Scientist: The target is a Tyr recombinase domain-containing protein from Mytilus, possibly just one domain of it: MLEKIVNCLRKGFCSKFTDLMLRTACIVAFYGFLRCGEFTVSKAAQFDPDINLCIEDVVFHTDLVVLKLKQSKTDPFRKGINIKLHKLGQLICPYKTLLEYIQVRKEFSPINQTDPLFITIDKKPLERQYFLTCIKKVLDLCGFNSSHYNGHSFRIGAATSAGKAKIEDHLIKTLGRWSSDSYIRYIRVTPASIKSAQNRLSRI

The starting design is a 78-residue minibinder: SKKLTKKQKLIAEDLEKVLNEMAGNGLKALLKGVEIKDKYNSPDVSEDAWDDILDLLEDATPENKDDIYEKIKKLLAQ

Where do they meet?

Colleague: At a largely basic site. The binder's helix 3 sets acidic side chains against target Arg35, Arg128 and Arg155, while helix 2 lays hydrophobic ones on target His152, Ile156, Ala159 and Trp178. All the structures and binding outcomes here are computed, not measured.

Scientist: I'll call the best binder so far the parent sequence. Would I regret ordering it with Asp38 to Thr, Glu47 to His, Asp48 to Val and Asp51 to Gln?

Colleague: Probably; predicted binding gets worse. Binder Asp48 and Asp51 form salt bridges with target Arg128, and binder Asp38 hydrogen-bonds to target His148. Losing those acids may be the cost, but the variant has no reliable placement to inspect.

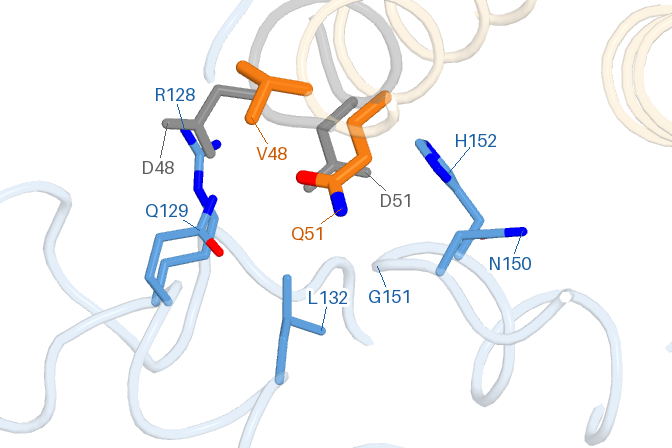
Asp51 to Gln and Asp48 to Val near target Arg128 and Gln129, with old side chains gray, new ones orange and target residues blue. Here and below, any dashes link polar atoms that lie close in one sampled model; the discussion ignores those that don't recur across predictions.

Scientist: Assuming a design with Gly26 to Leu and Asp59 to Glu were built, would it beat the parent sequence?

Colleague: Probably not; it is predicted to fall far short, with no clear binding mode. Binder Gly26 grazes target Trp178, so leucine may crowd that spot. Glutamate keeps the charge of binder Asp59, but its length might disturb the salt bridge to target Arg35.

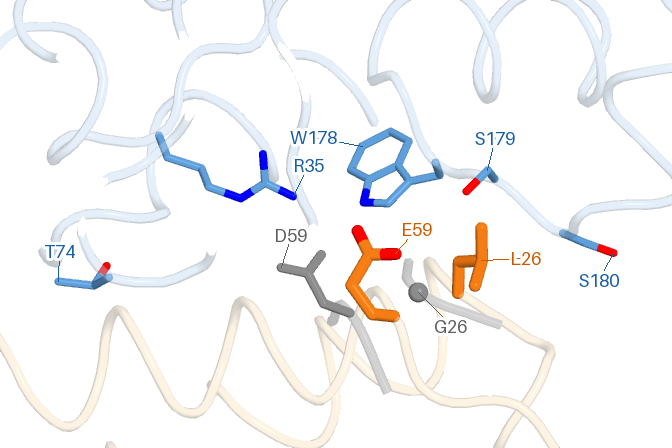
Asp59 to Glu and Gly26 to Leu near target Arg35 and Trp178.

Scientist: Is a design with Leu30 to Gln, Glu47 to Ile, Asp48 to Tyr and Asp52 to Tyr predicted to bind more strongly?

Colleague: No, it is modelled as far weaker, and its position is uncertain. Binder Leu30 rests against target His152 and Ile156, where a polar glutamine may fit poorly. The tyrosines also remove negative charge beside target Arg128.

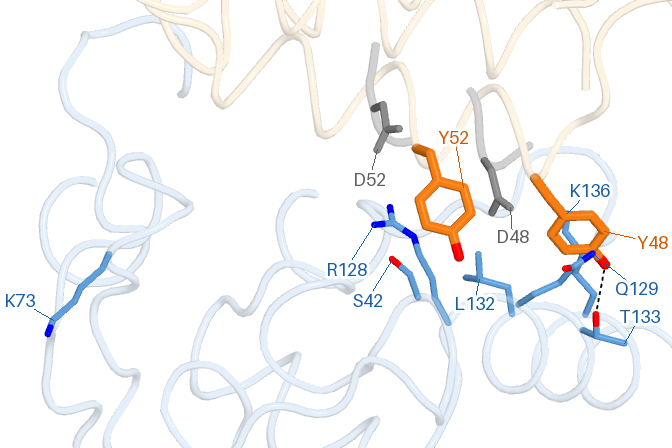
Asp48 to Tyr and Asp52 to Tyr near target Arg128 and Gln129.

Scientist: Might Asp51 to Val alone be expected to bind more poorly?

Colleague: No; better binding is expected, and this becomes the parent sequence. This helix 3 position gives up its salt bridge with target Arg128 but still leans against it, and binder Glu47 gains a salt bridge with target Lys136. I infer that a small hydrophobic side chain suits this spot better than a charge.

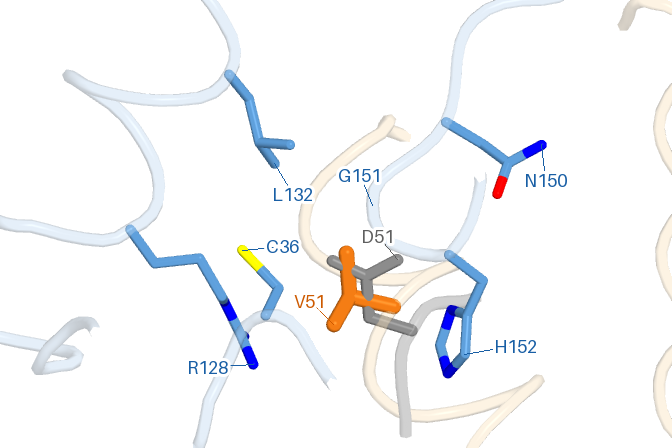
Asp51 to Val among target Cys36, Arg128 and Leu132.

Scientist: Would I regret ordering Glu47 to Leu, Val51 to Glu, Asp52 to Pro and Leu54 to Glu?

Colleague: Probably; predicted binding gets much worse, and no dependable complex emerges. The substitutions remove acids paired with target Lys136 and Arg128, put charges at hydrophobic contacts, and introduce a proline that could distort helix 3. Any of these might be responsible.

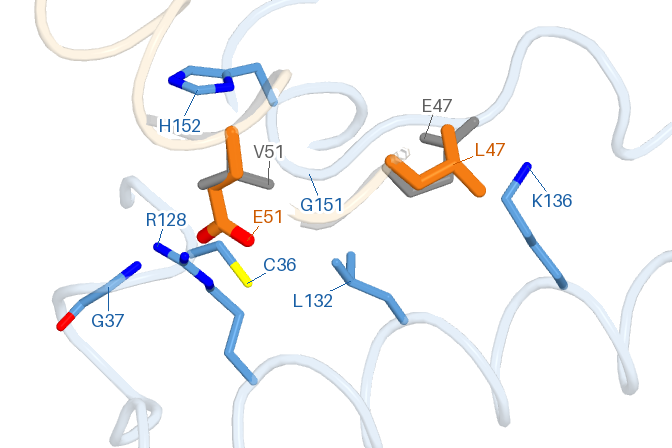
Val51 to Glu and Glu47 to Leu, laid onto the parent's pose, near target Arg128 and Lys136.

Scientist: If Glu58 to Ile were built, would it beat the parent sequence?

Colleague: Probably not; the prediction puts it far behind. From helix 3, binder Glu58 forms salt bridges with target Arg35 and Arg155 and hydrogen-bonds to target Trp178. Isoleucine can do neither, and the binder finds no convincing position. As a lone substitution, this points to Glu58 as an anchor.

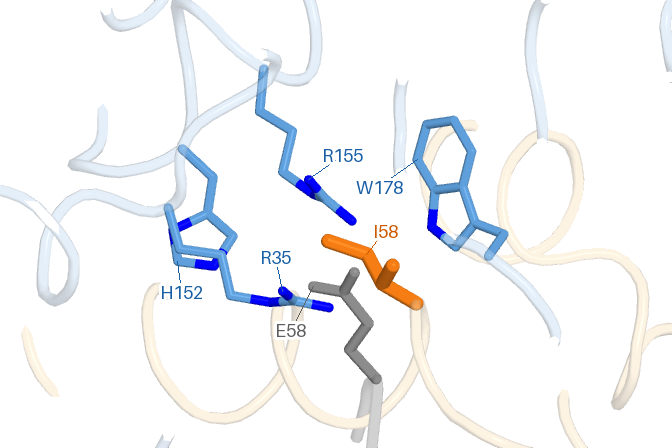
Glu58 to Ile beside target Arg35, Arg155 and Trp178.

Scientist: Is Leu54 to Tyr with Glu58 to Lys predicted to bind more strongly?

Colleague: No, far weaker binding is predicted, with no trustworthy geometry. Lysine would bring positive charge to target Arg35 and Arg155, probably repelling them. The effect of replacing binder Leu54, which touches target His152, can't be separated out.

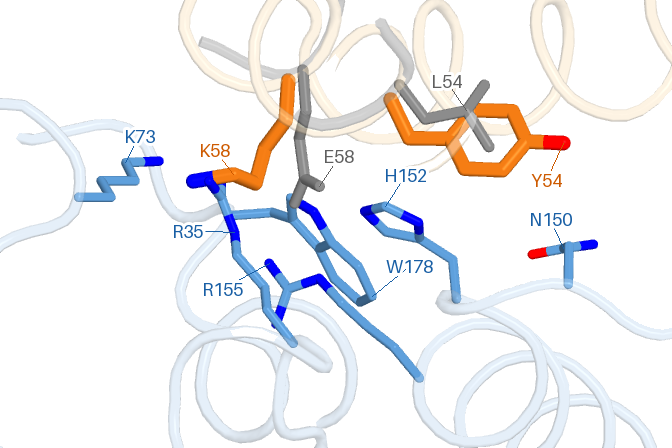
Glu58 to Lys and Leu54 to Tyr, laid onto the parent's pose, near target Arg35, His152 and Arg155.

Scientist: Might Asn41 to Leu with Leu54 to Phe bind more poorly?

Colleague: No; it is expected to bind better, and both substitutions join the parent sequence. In a binder loop, Asn41 makes no lasting contact, whereas leucine reaches target His148. Binder Phe54 keeps the contact with target His152 and extends to Asn150. The added packing plausibly helps, though either substitution could supply the gain.

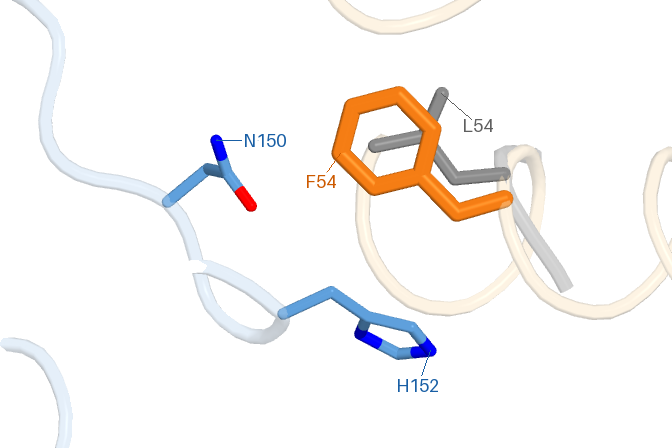
Leu54 to Phe beside target Asn150 and His152.

Scientist: Is a design with Leu27 to Val, Asp48 to Gln, Asp52 to Phe and Glu58 to Asp something I'd regret ordering?

Colleague: Probably; computed binding drops sharply, and the arrangement is unresolved. Binder Asp48 and Asp52 both pair with target Arg128, and their replacements are neutral. The shorter side chains at 27 and 58 may also fail to reach target Trp178.

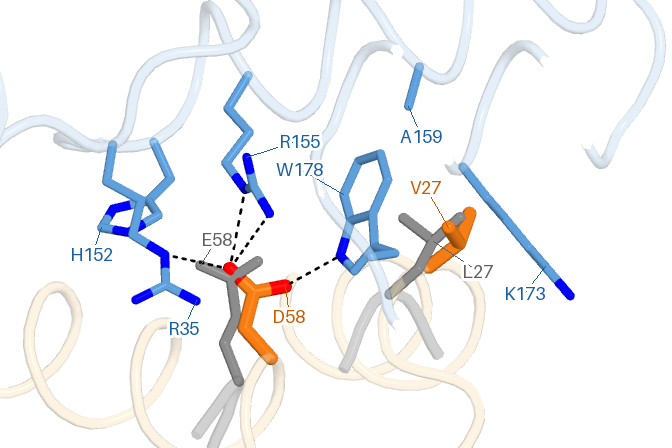
Glu58 to Asp and Leu27 to Val near target Arg35, Arg155 and Trp178.

Scientist: Would a design with Leu27 to Ala, Leu41 to Ile, Glu47 to Tyr and Glu58 to Tyr beat the parent sequence?

Colleague: Probably not; it is predicted to fall far short. Tyrosines cannot keep the salt bridges to target Lys136, Arg35 and Arg155, and alanine offers target Trp178 less surface. With no credible complex, that explanation rests on the old contacts.

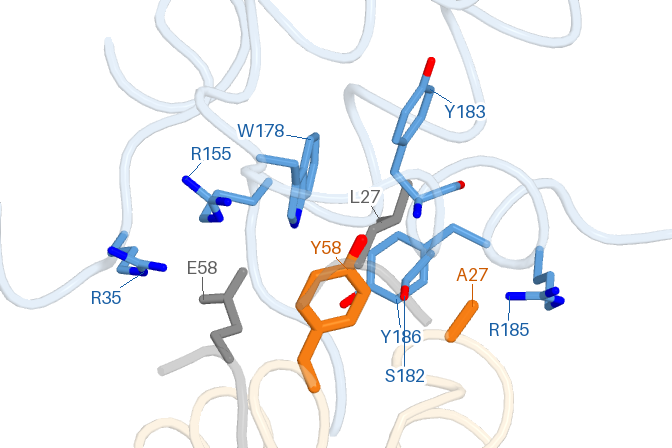
Glu58 to Tyr and Leu27 to Ala near target Arg35, Arg155 and Trp178.

Scientist: Is Leu30 to Met with Glu58 to Tyr predicted to bind more strongly?

Colleague: No, it is modelled as much weaker. The binder shifts, with its Tyr58 against target Ile172, Lys173 and Trp178, and its Met30 trading target His152 for Trp178. The new packing apparently cannot make up for the lost salt bridges to target Arg35 and Arg155.

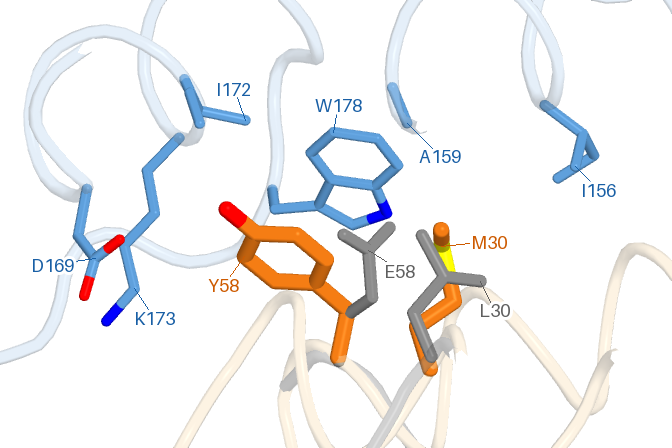
Glu58 to Tyr and Leu30 to Met, with the old binder laid onto the new pose, near target Ile156, Ile172 and Trp178.

Scientist: Might Gly24 to Leu, Leu27 to Trp, Lys37 to Asp and Asp55 to Ser together bind more poorly?

Colleague: Yes, much poorer binding is expected, with no settled placement. Binder Asp55 pairs with target Arg35 and hydrogen-bonds to target His152, a role serine is unlikely to fill. Tryptophan may crowd target Trp178, while the binder also loses a flexible loop glycine and the lysine touching target Asn150.

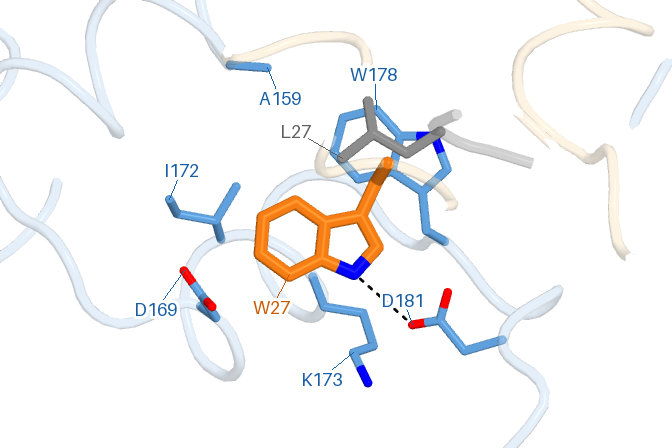
Leu27 to Trp near target Ala159, Ile172 and Trp178.

Scientist: Would I regret ordering Leu27 to Pro?

Colleague: Probably; predicted binding gets worse. Proline touches target Trp178 as leucine does, so the contacts don't explain it. It may strain helix 2, since it lacks the backbone hydrogen that helical hydrogen bonds need.

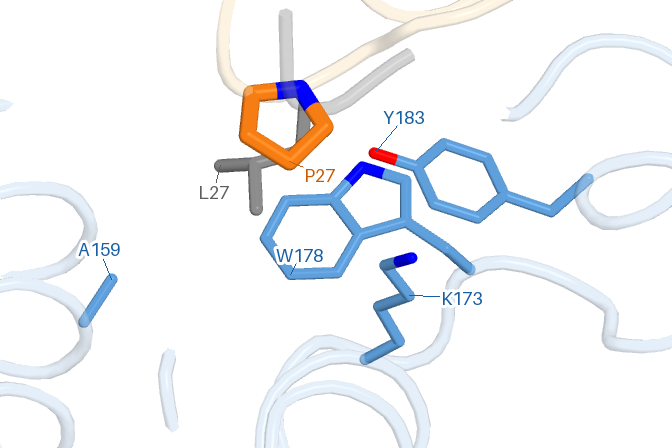
Leu27 to Pro near target Ala159 and Trp178.

Scientist: Assuming Gln8 to Lys, Leu41 to Asn, Val51 to Asp and Phe54 to Leu were combined, would that beat the parent sequence?

Colleague: Probably not; it trails by a large predicted margin. This restores the starting design except at position 8, which stays off the interface. Binder residue 41 leaves target His148, residue 54 leaves target Asn150, and Glu47 loses target Lys136, supporting the earlier hydrophobic substitutions as a group.

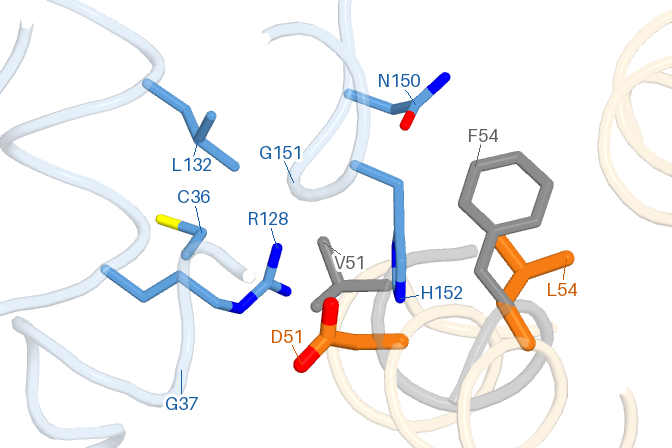
Val51 to Asp and Phe54 to Leu near target Arg128, Asn150 and His152.

Scientist: Is Val51 to Leu predicted to bind more strongly?

Colleague: No, the prediction is weaker binding. Leucine reaches beyond target Arg128 to Cys36, Leu132, Gly151 and His152, but binder Phe54 loses target His152 and binder Lys37 loses target Asn150. The larger side chain seems to gain contacts at its neighbors' expense.

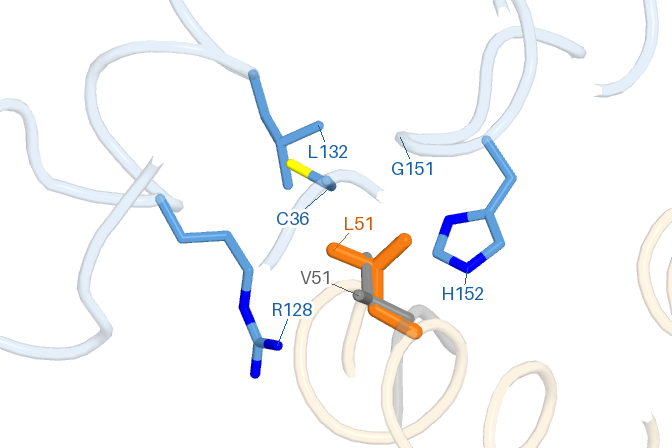
Val51 to Leu among target Cys36, Arg128, Leu132 and His152.

Scientist: Might Leu30 to Met with Phe54 to Trp bind more poorly?

Colleague: Yes, far poorer binding is expected. Binder Trp54 retains target Asn150 and His152, and binder Met30 adds target Trp178. Binder Lys37 slips off target Asn150, but the contacts hardly explain so large a drop.

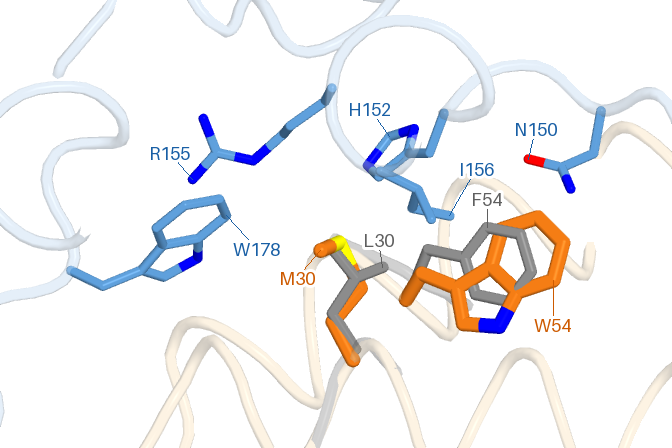
Leu30 to Met and Phe54 to Trp near target Asn150, His152 and Ile156.

Scientist: Is Asp38 to Tyr something I'd regret ordering?

Colleague: Probably; modelled binding gets much worse. Like aspartate, tyrosine sits against target His148, now hydrogen-bonding to its backbone and to target Asn150. However, binder Val34 loses target Ile156 and binder Lys37 loses target Asn150, suggesting that the bulky ring unsettles helix 2.

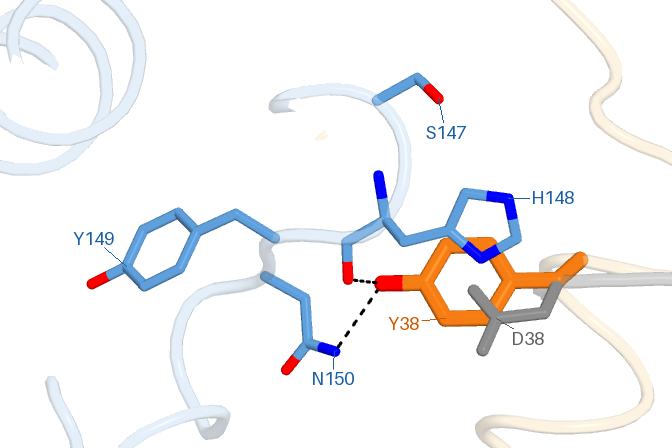
Asp38 to Tyr beside target His148 and Asn150.

Scientist: If a design with Leu31 to Lys, Asp38 to Asn, Glu47 to Asp and Asp67 to Glu were built, would it beat the parent sequence?

Colleague: Most likely, yes; predicted binding improves, and the substitutions are kept. Binder Asn38 stays against target His148 without the hydrogen bond, and binder Asp47 preserves the salt bridge to target Lys136. Position 31 still only brushes target Ile156, and 67 lies off the interface. Binder Leu30 gains target Arg155 and binder Leu41 gains target Ser147, although binder Val34 loses target Ile156. No single substitution clearly accounts for the improvement.

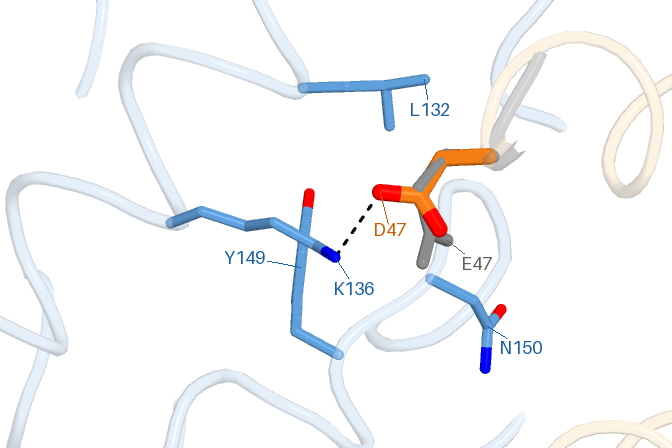
Glu47 to Asp near target Leu132 and Lys136.

Scientist: Which design comes out best overall?

Colleague: That one, predicted to bind far better than the start, with a confidently modelled interface. It carries Leu31 to Lys, Asp38 to Asn, Asn41 to Leu, Glu47 to Asp, Asp51 to Val, Leu54 to Phe and Asp67 to Glu: SKKLTKKQKLIAEDLEKVLNEMAGNGLKALKKGVEIKNKYLSPDVSDDAWVDIFDLLEDATPENKDEIYEKIKKLLAQ

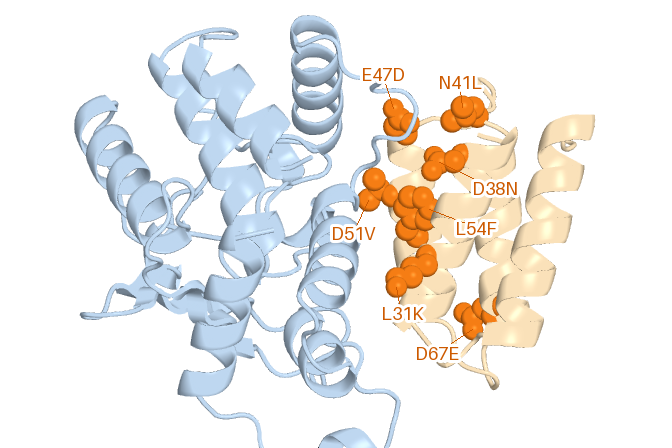
The whole final complex, with the target pale blue, the binder pale orange and side chains that differ from the start as orange spheres.

Scientist: So what does this target want from a binder?

Colleague: The predictions favor an acidic helix 3. Binder Glu58 is the best-supported anchor, engaging target Arg35, Arg155 and Trp178. Binder Asp55 and Asp59 also meet target Arg35, binder Asp48 and Asp52 meet target Arg128, and an acid at 47 meets target Lys136.

Around those charges, they favor hydrophobic side chains of fitting size: valine at 51 against target Cys36 and Arg128, phenylalanine at 54 against target Asn150 and His152, and leucines at 27, 30 and 41 against target Trp178, Ile156 and His148 respectively. Position 38 fares well with a small polar residue.

They disfavor replacing binder Glu58, stripping the acids at 48, 52 or 55, putting proline in the interface helices, and adding bulk such as tyrosine at 38 or leucine at 51, where new contacts come with losses nearby.